Mutating a nanobody against a DUF1330 domain-containing protein

The target, a DUF1330 domain-containing protein from a Chloroflexota bacterium: MGHIQVREFNHKKGTEMAGYLIAELNVTDQELFAEFATKIVELVKDYDGRYLVRGGETEVIEGDWSPQRVVVIEFDSYERVQAFAHSAEYKELAEIRSNSSTSSTIIVDGV

The starting nanobody, numbered sequentially along the chain: EVQLVESGGGLVQAGGSLRLSCVASGIRRLGPFVAWYRQPPGNERDWVATIANGDTQYADSVKGRFTVSRDNAKNTLYLQMNSLEPEDTATYYCWDADRDIWGQGTLVTVSS

Predicted complex (target, then binder):
């Protein structure tokens, strides 16, 4: 048992698994959706989120899923994206989104 | 630095046509959600037309007269304006919605 452990260098406590919000949207009212799209950016910034995908081109490789618009947002942790998605501010913006699009949204713990 | 620059405005007689261009620089490609807005003198900025993920929508006041299009190779958004009316007089702005970046505008004046 004579191993010296380097526990004092176990200070990677700040490196948590990222958390993700993943959404698909089908925009039906482009003028109204623009209001949502503008306002949600500020809220994402308030939670230190980073857009990884925002409406980029998609190609169906397999299956029936053929989304018009895909959004992927990375947050520092799953707990952070939970706080974002459950916030009162997010719920207000979700009303604008639901009046201007159809959507499915999930949050996902990363590796 | 990303910039959007509109051009093609000017003075035109009622019934005439103009083609506006909005050229993006500092990015490889304009975003998938791009729009034209206009601000008539002394009034608020009004929506004109949008391209979002390949689909187009138009304000009722311009349907059938205006056409929005884009050329990805030139990183440019266009607005073809036909059958212009004095009520179309405004400064026209392009907008990249996902980046929330506006151009500085190009003035269109339609005279009777």

All structures and binding effects here are computed predictions, not measurements.

Problem: What does D55K do in the binder's CDR2?

Solution: It is predicted to weaken binding greatly. Asp55 hydrogen-bonds to target Gln68 and, through its backbone, to target Gln30. With lysine, longer and oppositely charged, no reliable binding mode emerges.

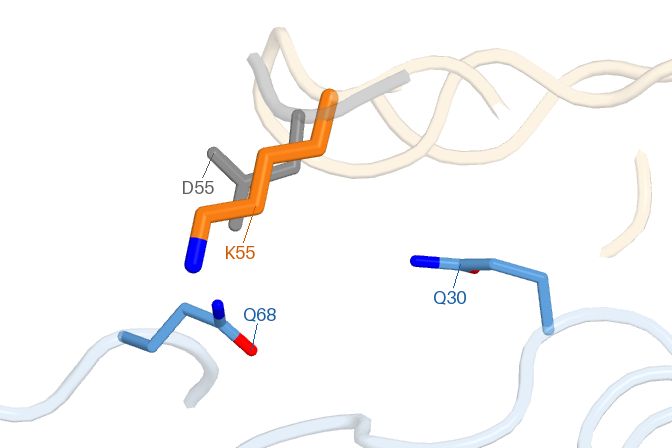
D55K near target Gln30 and Gln68, with the old side chain gray, the new one orange and target residues blue. Here and below, any dashes link polar atoms that lie close in one sampled model; the discussion ignores those that don't recur across predictions.

Problem: Does I51V, in CDR2, make a difference?

Solution: The score is essentially unchanged, and the parent sequence stays. Isoleucine and valine both merely graze target Gln30, so the lost carbon probably contributes little.

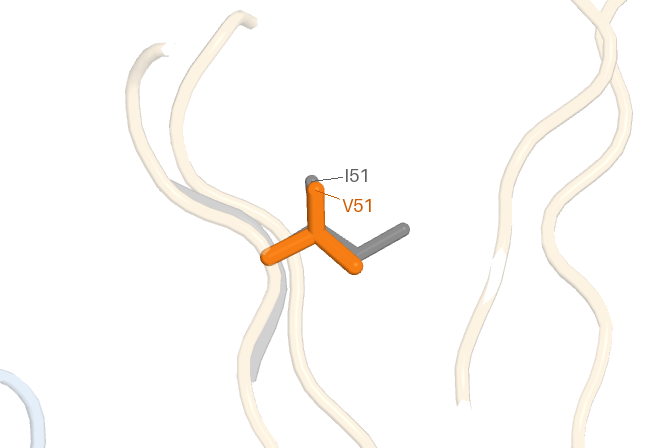
I51V, with no target residue close enough to draw.

Problem: How does F33Q fare in CDR1?

Solution: This design scores far below the parent sequence. The binder's Phe33 rests against Gln30, Phe33 and Ala34 on a target helix. Glutamine leaves the placement uncertain, suggesting that a polar amide cannot replace the ring on this largely nonpolar patch.

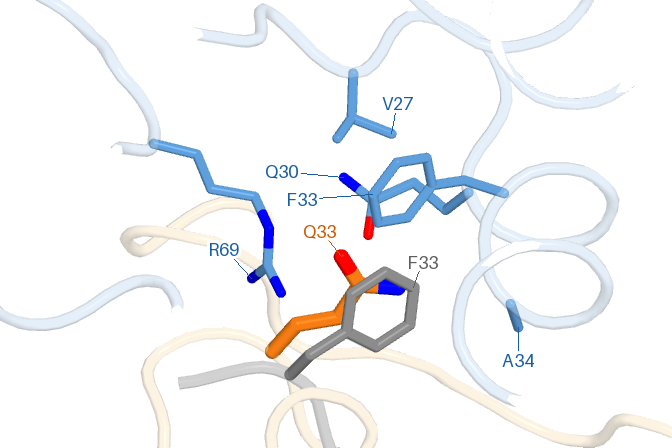
F33Q with target Val27, Gln30, Phe33, Ala34 and Arg69.

Problem: What follows from D98S in CDR3?

Solution: A predicted loss. Asp98 forms salt bridges with Arg54 and Arg69 on the target's strands, and also meets Arg54 through packing and a backbone hydrogen bond. Neutral serine cannot form salt bridges, which may explain why the design finds no convincing fit.

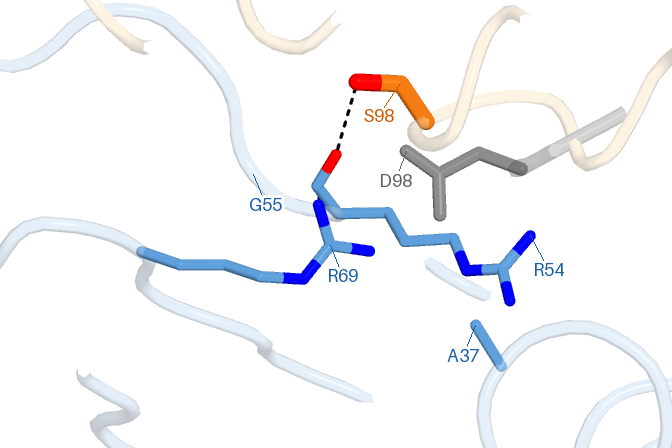
D98S with target Ala37, Arg54, Gly55 and Arg69.

Problem: And D98L at the same position?

Solution: It is predicted to destabilize the complex severely, and no dependable arrangement is found. Leucine branches like aspartate but is nonpolar, presumably a poor partner for the two target arginines.

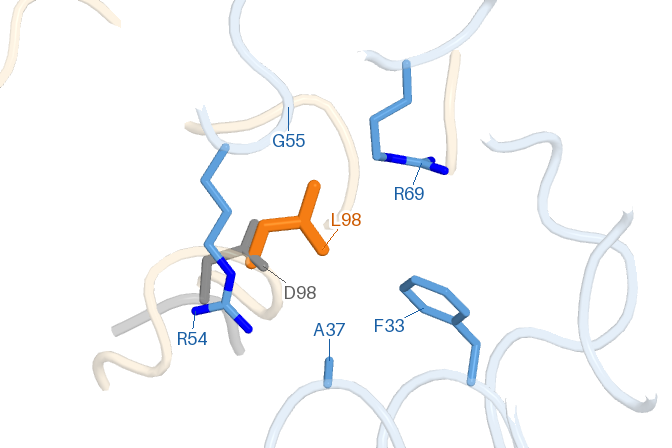
D98L with target Phe33, Ala37, Arg54, Gly55 and Arg69.

Problem: What is the effect of F33S in CDR1?

Solution: The design is far inferior by the score. Serine is too small to cover the target helix as the ring does, and the binder's placement is again doubtful. Both replacements point to a need for nonpolar bulk.

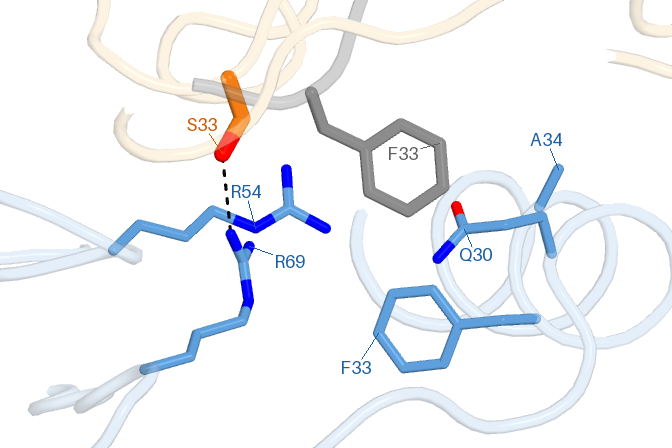
F33S with target Gln30, Phe33, Ala34, Arg54 and Arg69.

Problem: How does P32N, also in CDR1, compare?

Solution: It is predicted to strengthen binding and joins the parent sequence. Proline only leans on Gly55 in a target loop, whereas asparagine hydrogen-bonds to its backbone, the likely source of the gain. The binder's Phe33 also reaches target Val27, although Asp98 loses its salt bridge and backbone hydrogen bond to target Arg54.

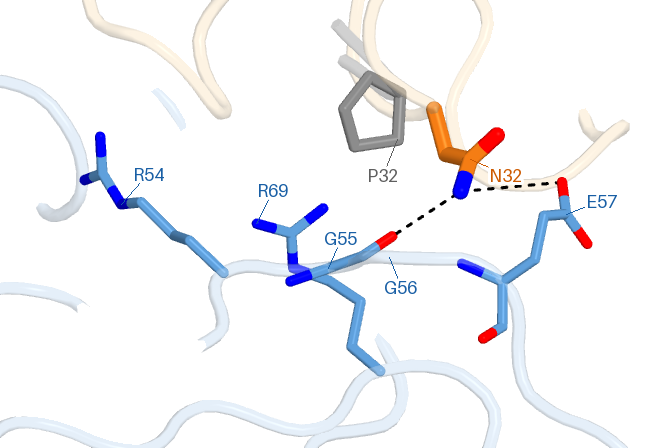
P32N with target Arg54, Gly55, Gly56, Glu57 and Arg69.

Problem: With Asn32 in place, what does D98W do in CDR3?

Solution: It brings a large predicted loss. In this parent sequence, Asp98 lies against target Arg54 and pairs with target Arg69. Tryptophan yields no trustworthy model of the complex. Small, aliphatic and aromatic replacements all remove the negative charge, which is probably what matters.

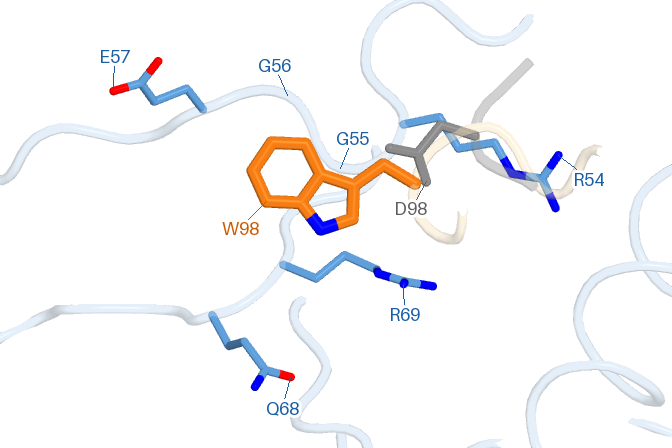
D98W with target Arg54, Gly55, Gly56, Glu57, Gln68 and Arg69.

Problem: What happens with N32D in CDR1?

Solution: The design scores below the parent sequence. Asparagine's hydrogen bond to the backbone of target Gly55 disappears, and aspartate hardly reaches that residue. The shapes are alike, but aspartate cannot donate a hydrogen bond, so the site seems to favor a donor.

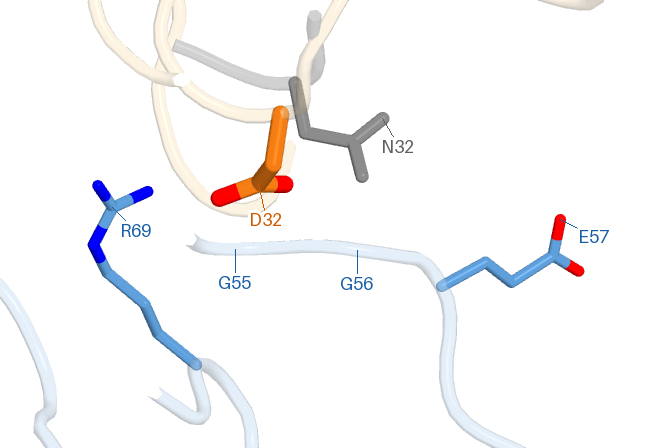
N32D with target Gly55, Gly56, Glu57 and Arg69.

Problem: How does the complex respond to Q57E in CDR2?

Solution: The mutation is predicted to destabilize it. The binder's Gln57 hydrogen-bonds to the backbones of target Thr28 and Gln30. Glutamate keeps the packing and hydrogen bonds with Gln30, but loses the Thr28 bond and sits near target Asp29, where like charges probably repel.

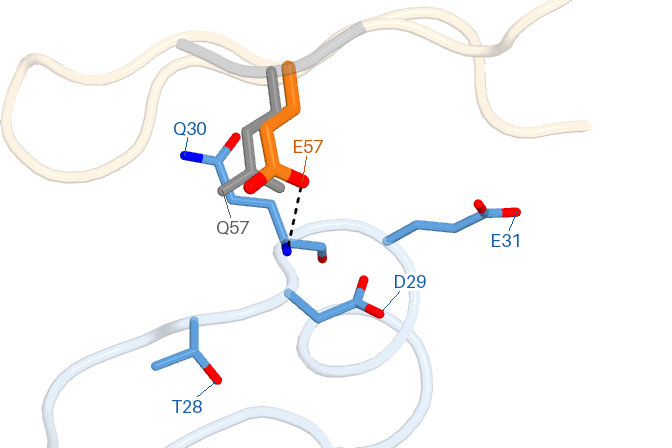
Q57E with target Thr28, Asp29, Gln30 and Glu31.

Problem: What does T50Y do in CDR2?

Solution: Predicted binding weakens sharply. Thr50 fits against target Gln30, while the tyrosine design has no well-defined docking position. The ring may be too large for the space.

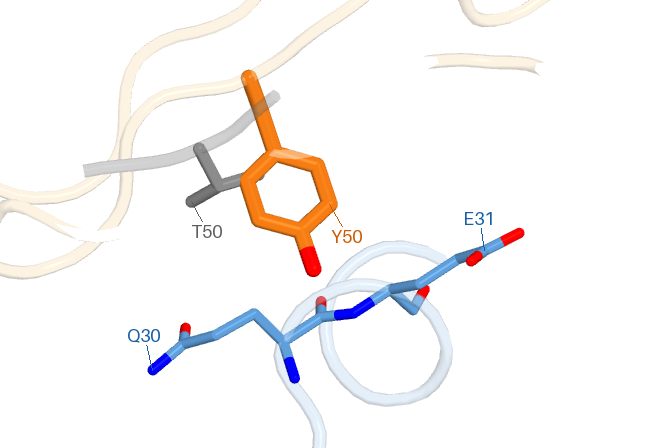
T50Y with target Gln30 and Glu31.

Problem: How does D55K in CDR2 fare alongside Asn32?

Solution: It is inferior to the parent sequence by the score. Aspartate and lysine each make just a backbone hydrogen bond to target Gln30 here, so the contacts do not explain the drop.

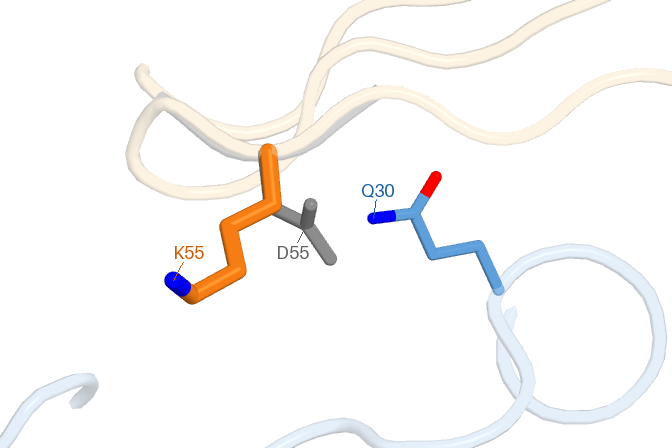
D55K with target Gln30.

Problem: What comes of N53R in CDR2?

Solution: It is predicted to weaken binding. Arginine lies against target Gln68 as asparagine does, and the binder's Asp55 even gains a hydrogen bond to target Gln30. These contacts leave the loss unexplained.

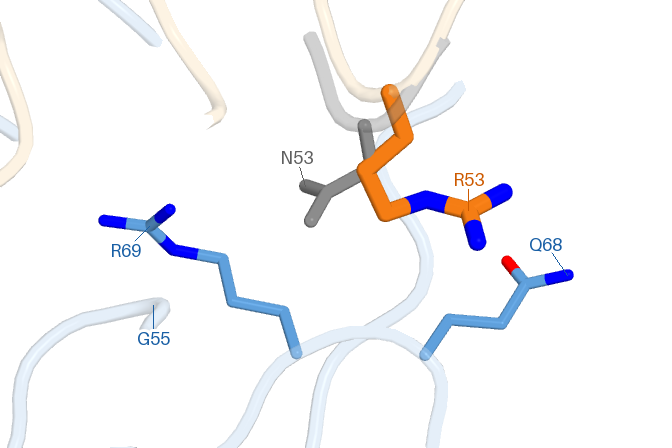
N53R with target Gly55, Gln68 and Arg69.

Problem: What about the neighboring CDR2 mutation A52N?

Solution: This is a predicted gain, and the parent sequence becomes P32N/A52N. Asparagine keeps alanine's packing against target Gln30 and adds a hydrogen bond to target Gln68. The binder's Asp55 gains a hydrogen bond to Gln30, while its Asn53 stops packing against Gln68. A small amide seems well suited to linking the two glutamines.

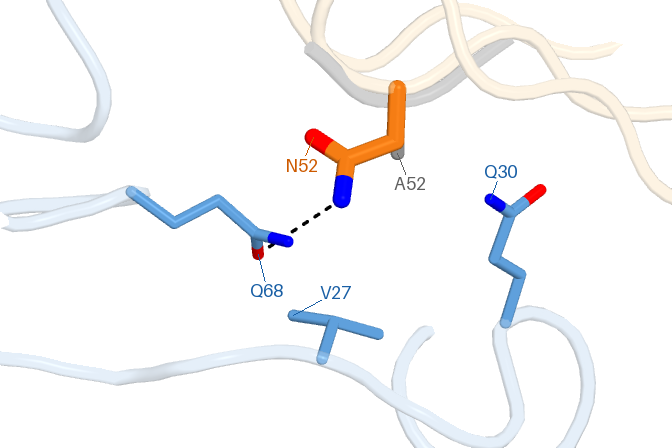
A52N with target Val27, Gln30 and Gln68.

Problem: What does D55K do in CDR2 once Asn52 is present?

Solution: It scores far below the parent sequence. Asp55 holds target Gln30 through both backbone and side chain, but lysine makes no lasting contact. The binder shifts: its Phe33, Thr50 and Asn52 lose their packing on Gln30, its Tyr37 meets target Gln30 and Ala34, and its Asp46 approaches the like-charged target Glu31. Across three backgrounds, lysine's length or charge appears unsuited to this position.

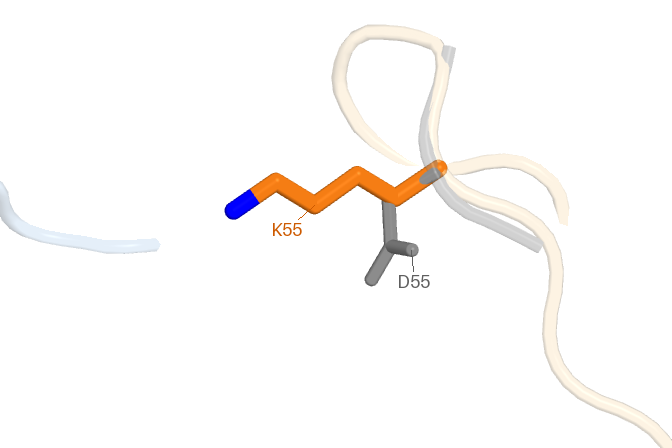
D55K, with the old binder laid onto the new pose and no target residue close enough to draw.

Problem: How does A97L fare in CDR3?

Solution: It is predicted to stabilize the complex and is carried forward. Leucine keeps alanine's backbone hydrogen bond to target Arg54 and also reaches Ala34 and Ala37 on the target helix. Covering these small nonpolar residues probably accounts for the gain. The binder's Thr50 also adds a hydrogen bond to target Gln30.

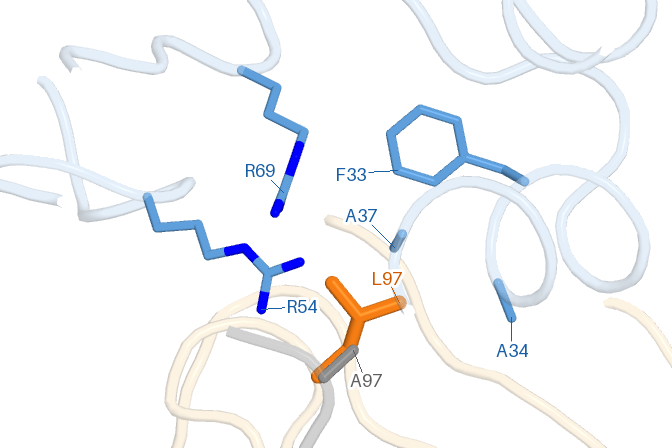
A97L with target Phe33, Ala34, Ala37, Arg54 and Arg69.

Problem: Does T56I, in CDR2, change anything?

Solution: The design scores about level with the parent sequence, which is retained. Threonine and isoleucine both only brush target Gln30, so polarity here seems to matter little.

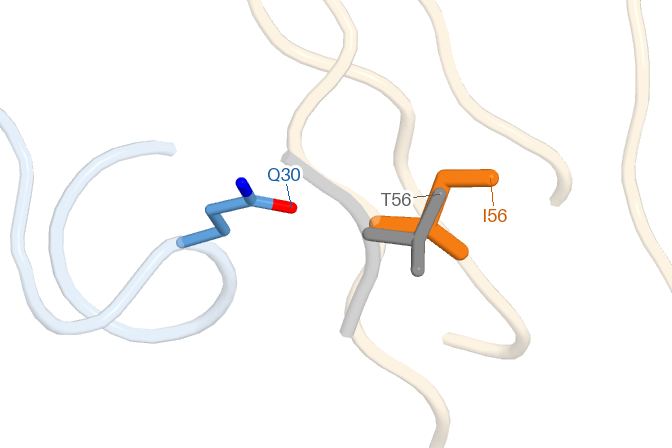
T56I with target Gln30.

The best design overall is P32N/A52N/A97L, which scores far above the starting nanobody and has a confidently predicted interface.

Its sequence: EVQLVESGGGLVQAGGSLRLSCVASGIRRLGNFVAWYRQPPGNERDWVATINNGDTQYADSVKGRFTVSRDNAKNTLYLQMNSLEPEDTATYYCWDLDRDIWGQGTLVTVSS

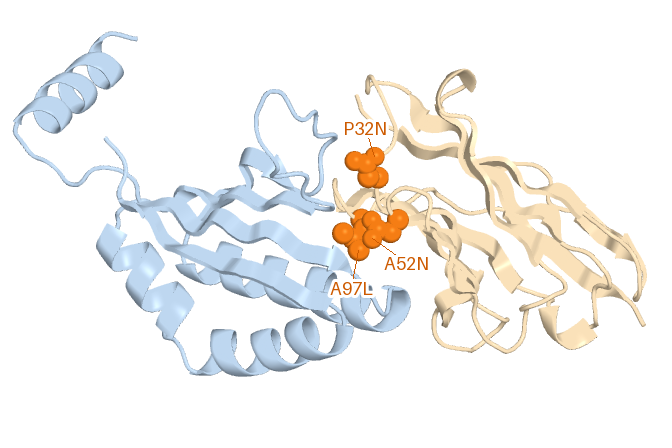
The final complex, with the target pale blue, the binder pale orange and side chains that differ from the start as orange spheres.

The predictions favor a binder that surrounds target Gln30 with compact or polar CDR2 side chains: Thr50, Asn52, Asp55 and Gln57, with Asn52 also bonding to target Gln68. On the target helix they favor nonpolar bulk, with the binder's Phe33 against target Phe33, and its Trp95 and Leu97 over target Ala34, the leucine extending to Ala37. Near the target's strands and loop, they favor a negative charge at binder position 98 for Arg69 and a hydrogen-bond donor at position 32 for the Gly55 backbone. Binder Arg29 and Trp47, never varied, contact target Glu57 and Glu31 respectively.

In the binder, the predictions argue against small or polar residues at 33, neutral residues at 98, tyrosine at 50, acids at 32 or 57, arginine at 53 and lysine at 55. Positions 51 and 56 appear indifferent to the one mutation tried at each.